Engineer: The target is a polymerase beta nucleotidyltransferase domain-containing protein from Candidatus Taylorbacteria, possibly just one domain of it: MEIEEVKKEVVKILKDELPRGYAAFFFGSRVTGTASERADLDVGIEQDNGKVIPFEIMSKIKGGIESLPTLFTIDVVDFSTLSDDFKKVAKQTIETIICV

The starting binder is a nanobody, numbered sequentially along its chain: QVQLVESGGGLVQAGGSLRLSCAASGSLFSNNDLGWYRQAPGKQRELVAAISDGHITAYADSVKGRFTISRDNAKNTVYLQMNSLKPGDTAVYYCNLYQYINGKSYDYWGQGTQVTVSS

Predicted starting complex, target first:
Amino acid sequence: MEIEEVKKEVVKILKDELPRGYAAFFFGSRVTGTASERADLDVGIEQDNGKVIPFEIMSKIKGGIESLPTLFTIDVVDFSTLSDDFKKVAKQTIETIICV
Amino acid sequence: QVQLVESGGGLVQAGGSLRLSCAASGSLFSNNDLGWYRQAPGKQRELVAAISDGHITAYADSVKGRFTISRDNAKNTVYLQMNSLKPGDTAVYYCNLYQYINGKSYDYWGQGTQVTVSS
């Protein structure tokens, strides 16, 4: 699968699995324009309440992503576990998937 | 419980390169993030780059494309490769370890290493 097709499948999984009150976005080198062809695809997820994402939701998302027929590494990050400074820097440039 | 020791700072001409290292002891093998902050005289400390235990990175806009953060979990060490240095990069650089455990966050800091970029 090409990266754009992978991104479309990731978006479908996120929209299928995430309840109301969640935001999701791509971030990292593939969004900021510093990515190599082999760079990871980084996905950020957070609840509007700031709480840790339930294990069941994350497990379903990661399971769906691991089933994709791709060699790209796709990292799924619960932003509630990152420092405020990390979040501010990572969010300077994002590609929004789901708005709160 | 966590100790951080920076090295690799110094004086370098504009356009040059430096590699900072930070050796950490303690709980680096759990869910933790490592980062480099910098503080120039009269300015607030700012995050320069961070890397998660899963190797997810974030960079301040001012250093994107010039700096690379990496970690070696076997050595409990985080690195900052700084290329194409500019006088505006002059600062004390601090290593940071961040842990999120049981709903609480913890920050640990090194003593800092001076980087001076001459024009």

How does it sit?

Analyst: All structures and changes in binding here come from computation, not measurement. The binder's framework Y37 hydrogen-bonds to the target's helical D85, L47 lies against D85 and V89, and D61 makes a backbone hydrogen bond with Q92. In CDR2, A50 meets target F86, A58 meets F86, V89 and A90, and I56 covers F27, D75 and V77. In CDR3, Y98 rests on target L82 and S83, and Y100 on V52 and T81.

Engineer: What does Y59→V + Y100→F do to the binder?

Analyst: Predicted binding is stronger, so this becomes the working design. F100 keeps the contacts with target V52 and T81, suggesting the ring suffices without its hydroxyl. Position 59 only grazes V89 and Q92 either way. Binder Y98 gains packing on T81 and a hydrogen bond to its backbone. Neither edit can be credited alone.

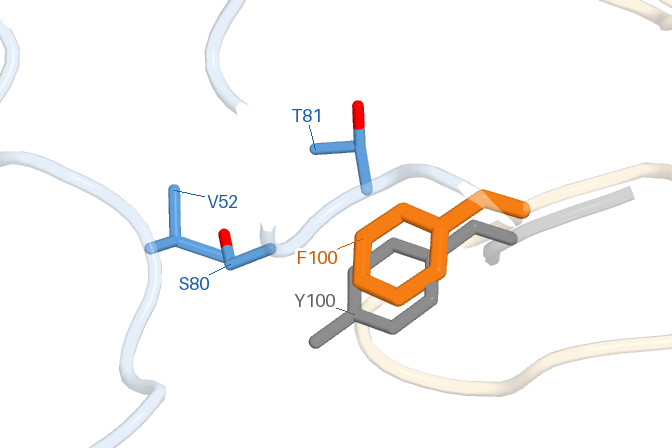
Y100→F near target V52, S80 and T81, with the old side chain gray, the new one orange and target residues blue. These views use one predicted model apiece and draw its polar contacts as dashes; the discussion ignores those that don't recur across predictions.

Engineer: How about I56→F + A58→S + Y98→G + F100→W?

Analyst: This mutant is far inferior by the score, and it has no reliable placement, so its contacts are unknown. It enlarges two packing residues, puts a hydroxyl beside target F86 and V89, and strips away the ring that lay on T81, L82 and S83. Any of these might hurt.

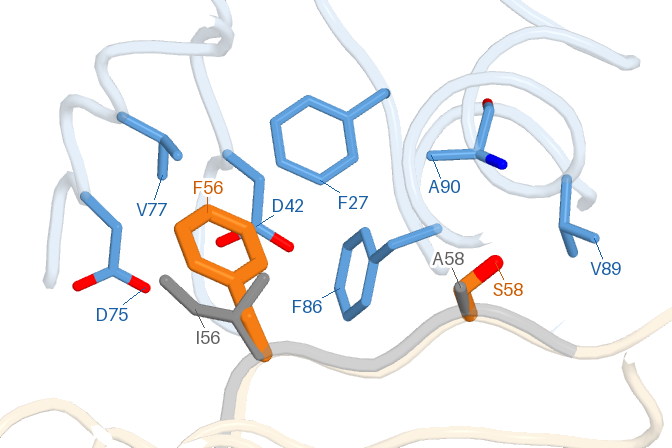
I56→F and A58→S, overlaid on the earlier pose, with target F27, V77, F86 and V89.

Engineer: And S52→T, in CDR2?

Analyst: It is computed to be favorable, and we carry it forward. Serine had no stable contact, whereas threonine packs against target F86, probably through its extra methyl group. Binder Y98 loses its packing on T81, but the trade appears worthwhile.

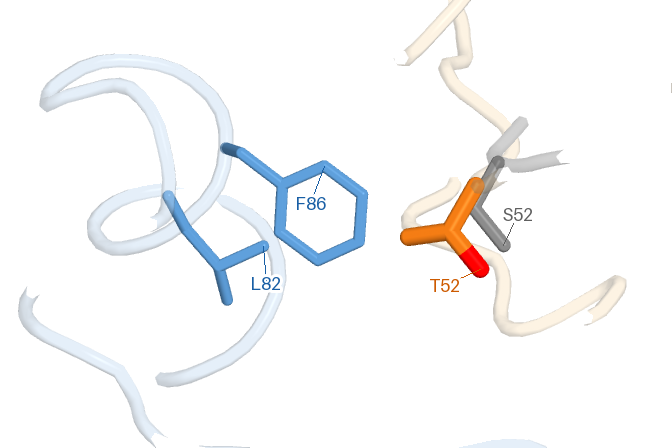
S52→T beside target L82 and F86.

Engineer: What happens with V59→I?

Analyst: Predicted binding is essentially unchanged, so valine stays. Both side chains merely brush target V89 and Q92, and the added carbon finds nothing more to cover.

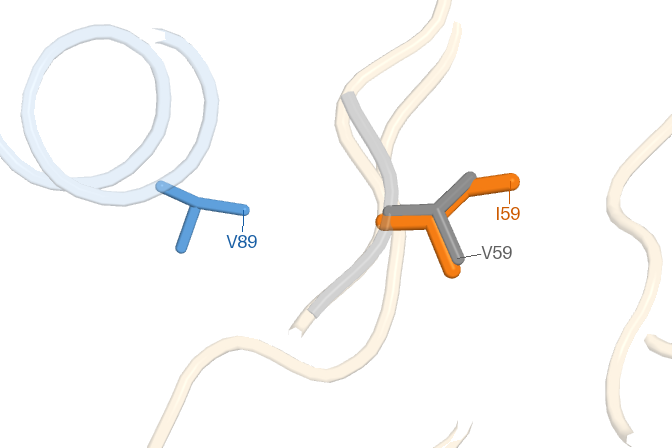
V59→I near target V89.

Engineer: What about D53→S + I56→V + A58→V + N102→D?

Analyst: The mutant is superior by the score and becomes the working design. V58 retains target F86, V89 and A90 and also reaches F27, while the shorter V56 still covers F27, D75 and V77. Positions 53 and 102 make no lasting contact before or after. Fuller hydrophobic packing at 58 is a plausible cause, though the edits aren't separated.

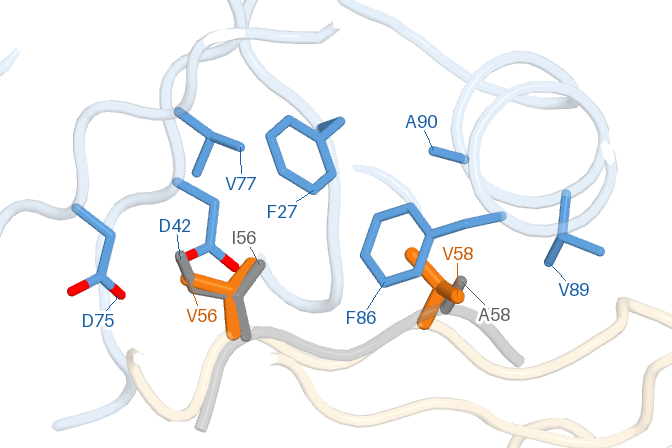
I56→V and A58→V among target F27, D75, V77, F86, V89 and A90.

Engineer: How does A50→L + V58→I + V59→I + Y98→V fare?

Analyst: Predicted binding is much weaker, and the binder shifts. L50 touches target D85 as well as F86, but I58 loses F27 and A90, and I59 leaves V89. V98 keeps only S83, giving up L82 and the hydrogen bonds tyrosine now makes to the T81 and L82 backbone. Binder L47 also comes off D85, and F100 off target V52. Crowding near the helix and the missing tyrosine could both contribute.

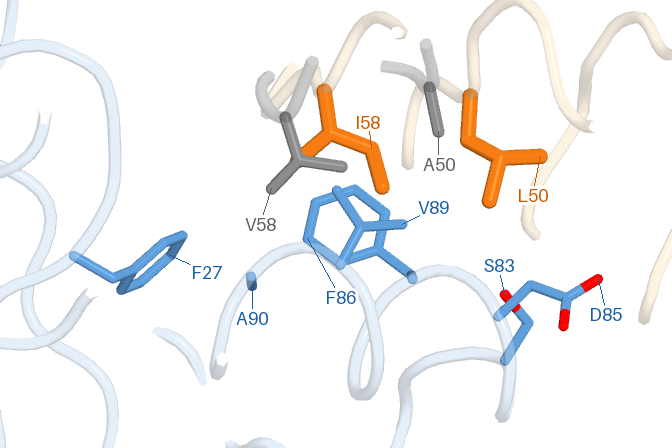
V58→I and A50→L with target F27, D85, F86, V89 and A90.

Engineer: What does G54→A do?

Analyst: It is computed to be neutral, and glycine remains. G54 only skims target D75, and alanine makes no consistent contact, so little seems to be at stake.

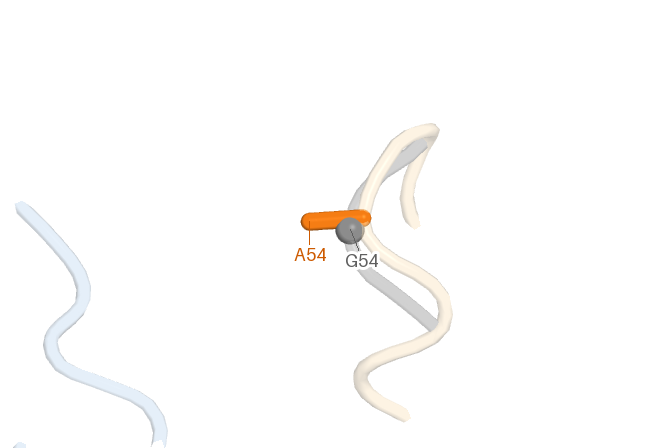
G54→A, with no target residue close enough to draw.

Engineer: And S30→A + K104→E?

Analyst: The mutant is level with the working design by the score and isn't kept. Neither the CDR1 nor the CDR3 position engages the target before or after, which may be why even a charge reversal goes unnoticed.

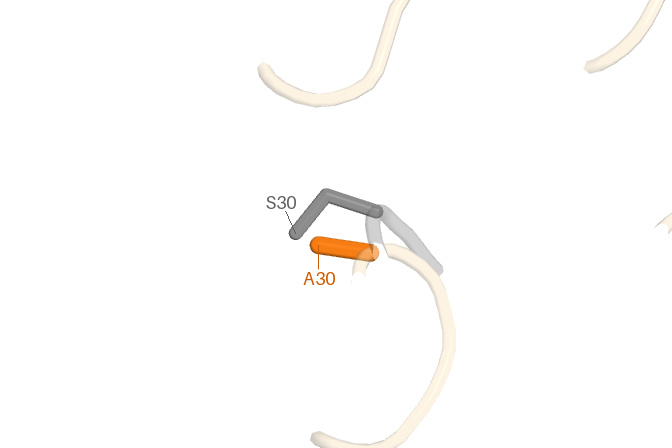
S30→A, with no target residue within drawing range.

Engineer: What comes of Y98→R?

Analyst: Predicted binding is weaker. Arginine still lies on target L82 and S83 and hydrogen-bonds to the T81 backbone, but the bond to L82 is gone. A flexible, charged chain seems only a partial substitute for the rigid ring and its hydroxyl.

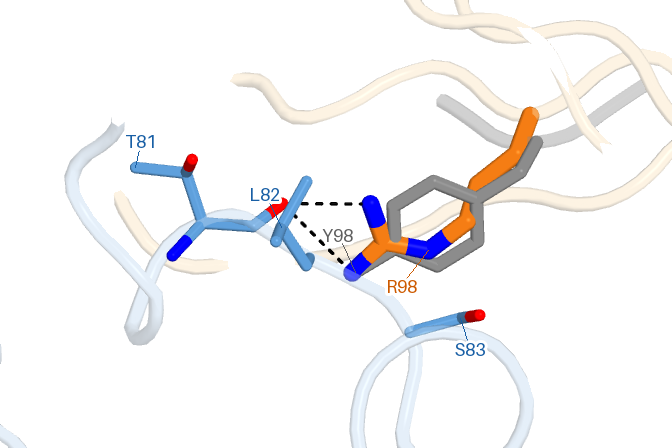
Y98→R against target T81, L82 and S83.

Engineer: What about Y98→T?

Analyst: That is computed to be strongly unfavorable. Threonine holds none of tyrosine's contacts with target T81, L82 and S83, and binder F100 loses target V52 too. It has a hydroxyl, but apparently lacks the reach to use it.

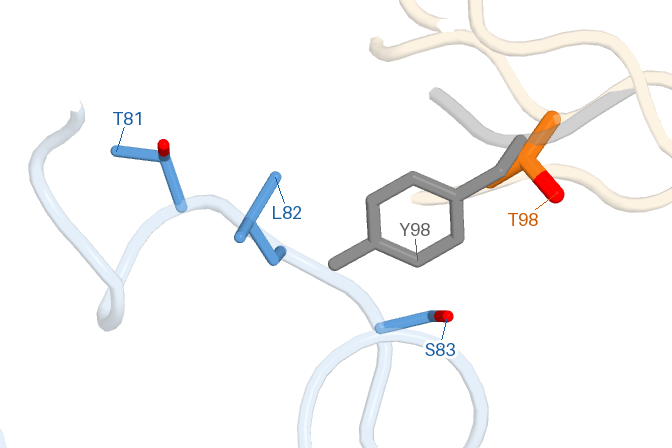
Y98→T with target T81, L82 and S83.

Engineer: And V56→T + Y98→R?

Analyst: By the score, this mutant is far inferior. R98 again lacks the hydrogen bond to target L82, while T56 keeps F27 and V77 but loses D75. The drop exceeds that of arginine alone, so threonine probably adds a cost. It has valine's shape, but sets a polar group beside a largely hydrophobic patch.

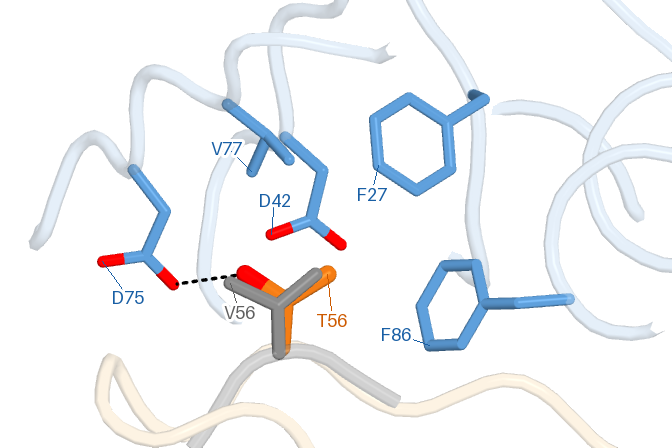
V56→T near target F27, D75 and V77.

Engineer: How does N31→L + V59→Y turn out?

Analyst: Predicted binding stays about the same, and so does the working design. Position 31 in CDR1 has no persistent contact with either side chain. The restored Y59 just brushes target V89, as valine does, hinting that the earlier gain owed more to F100.

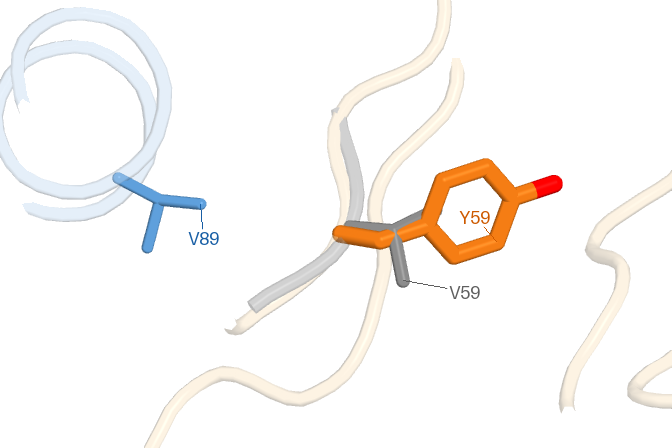
V59→Y near target V89.

Engineer: What is the effect of V56→Y + T57→W?

Analyst: The pair is computed to be very unfavorable. Y56 keeps target F27 but trades D75 and V77 for F86. Position 57 goes from grazing G28 to grazing F86, so its large ring gains little. Tyrosine may be too bulky for valine's spot, though tryptophan could share the blame.

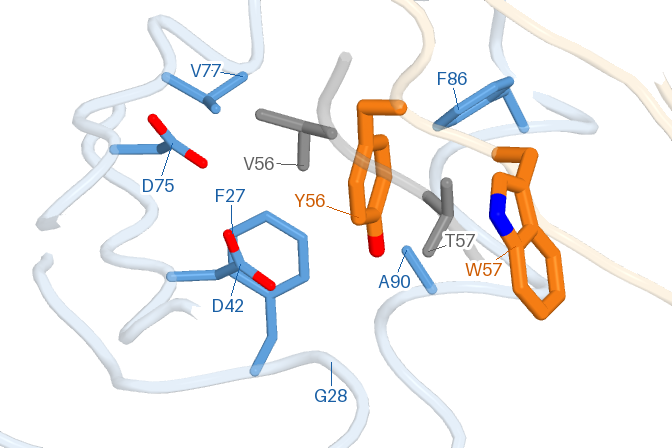
V56→Y and T57→W with target F27, G28, D75, V77 and F86.

Engineer: And Y106→W, in CDR3?

Analyst: It is comparable by the score, and tyrosine stays. Neither ring settles against the target, so the extra surface presumably goes unused.

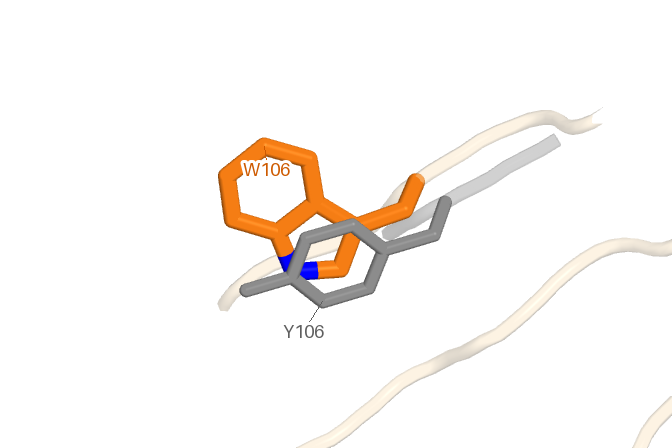
Y106→W, with no target residue near enough to show.

Engineer: What does T52→V do?

Analyst: Predicted binding is far weaker. Valine keeps target F86 and adds L82, and binder D33, Y37 and L47 also come onto F86. However, binder V56 loses V77, V58 loses F86, and Y98 loses its hydrogen bond to T81. Swapping a hydroxyl for a methyl thus rearranges the packing. Threonine's hydroxyl may help hold CDR2 in shape, but the contacts don't establish that.

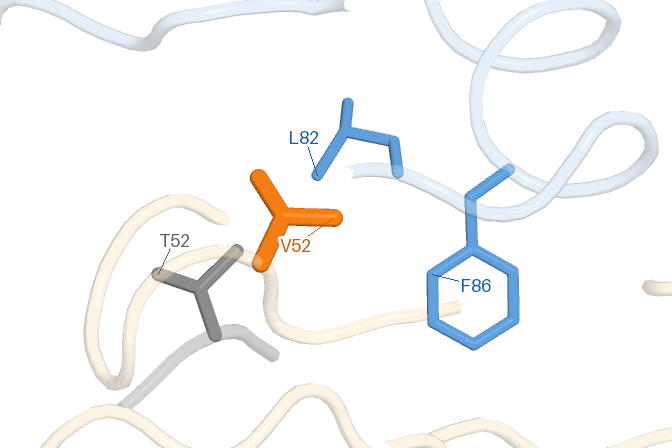
T52→V beside target L82 and F86.

Engineer: How about V59→Y + I101→Y?

Analyst: It is computed to make little difference and isn't adopted. Position 59 still only skims target V89, and 101 in CDR3 makes no regular contact either way. Binder Y98 loses its hydrogen bond to T81, so that bond alone seems dispensable.

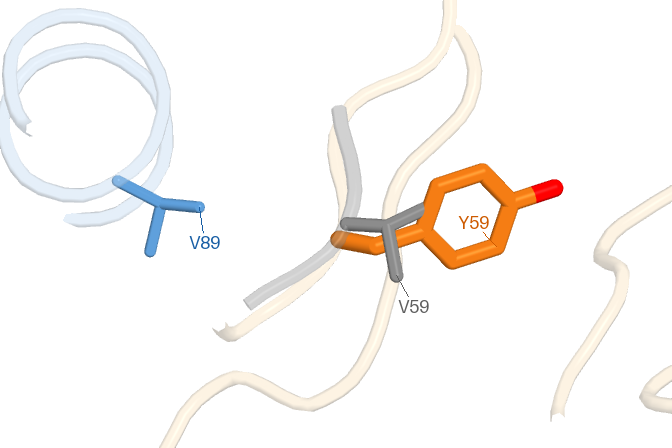
V59→Y alongside target V89.

Engineer: Which design comes out best overall?

Analyst: The one carrying S52→T + D53→S + I56→V + A58→V + Y59→V + Y100→F + N102→D: QVQLVESGGGLVQAGGSLRLSCAASGSLFSNNDLGWYRQAPGKQRELVAAITSGHVTVVADSVKGRFTISRDNAKNTVYLQMNSLKPGDTAVYYCNLYQFIDGKSYDYWGQGTQVTVSS

Its predicted binding is much stronger than the starting design's, and its interface is modelled with confidence.

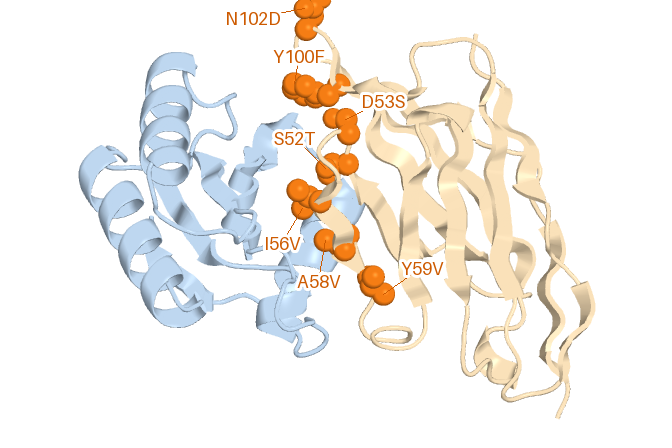
The final complex, target pale blue and binder pale orange, with side chains that differ from the start as orange spheres.

Engineer: So what does this target want from a binder?

Analyst: The predictions favor compact packing around its F27, F86 and V89: alanine at binder 50, threonine at 52, and valines at 56 and 58. Framework Y37 and L47 hold the target's D85 and V89. The T81–S83 stretch favors tyrosine at 98, long enough to pack and hydrogen-bond to the backbone, with phenylalanine at 100 covering target V52 and T81.

They argue against a short or charged residue at 98 and valine at 52. Less certainly, since the edits came in groups, they disfavor polar or aromatic residues at 56 and extra bulk at 50, 57 and 58. The substitutions tried at binder 30, 31, 54, 59, 101, 104 and 106 appear to matter little.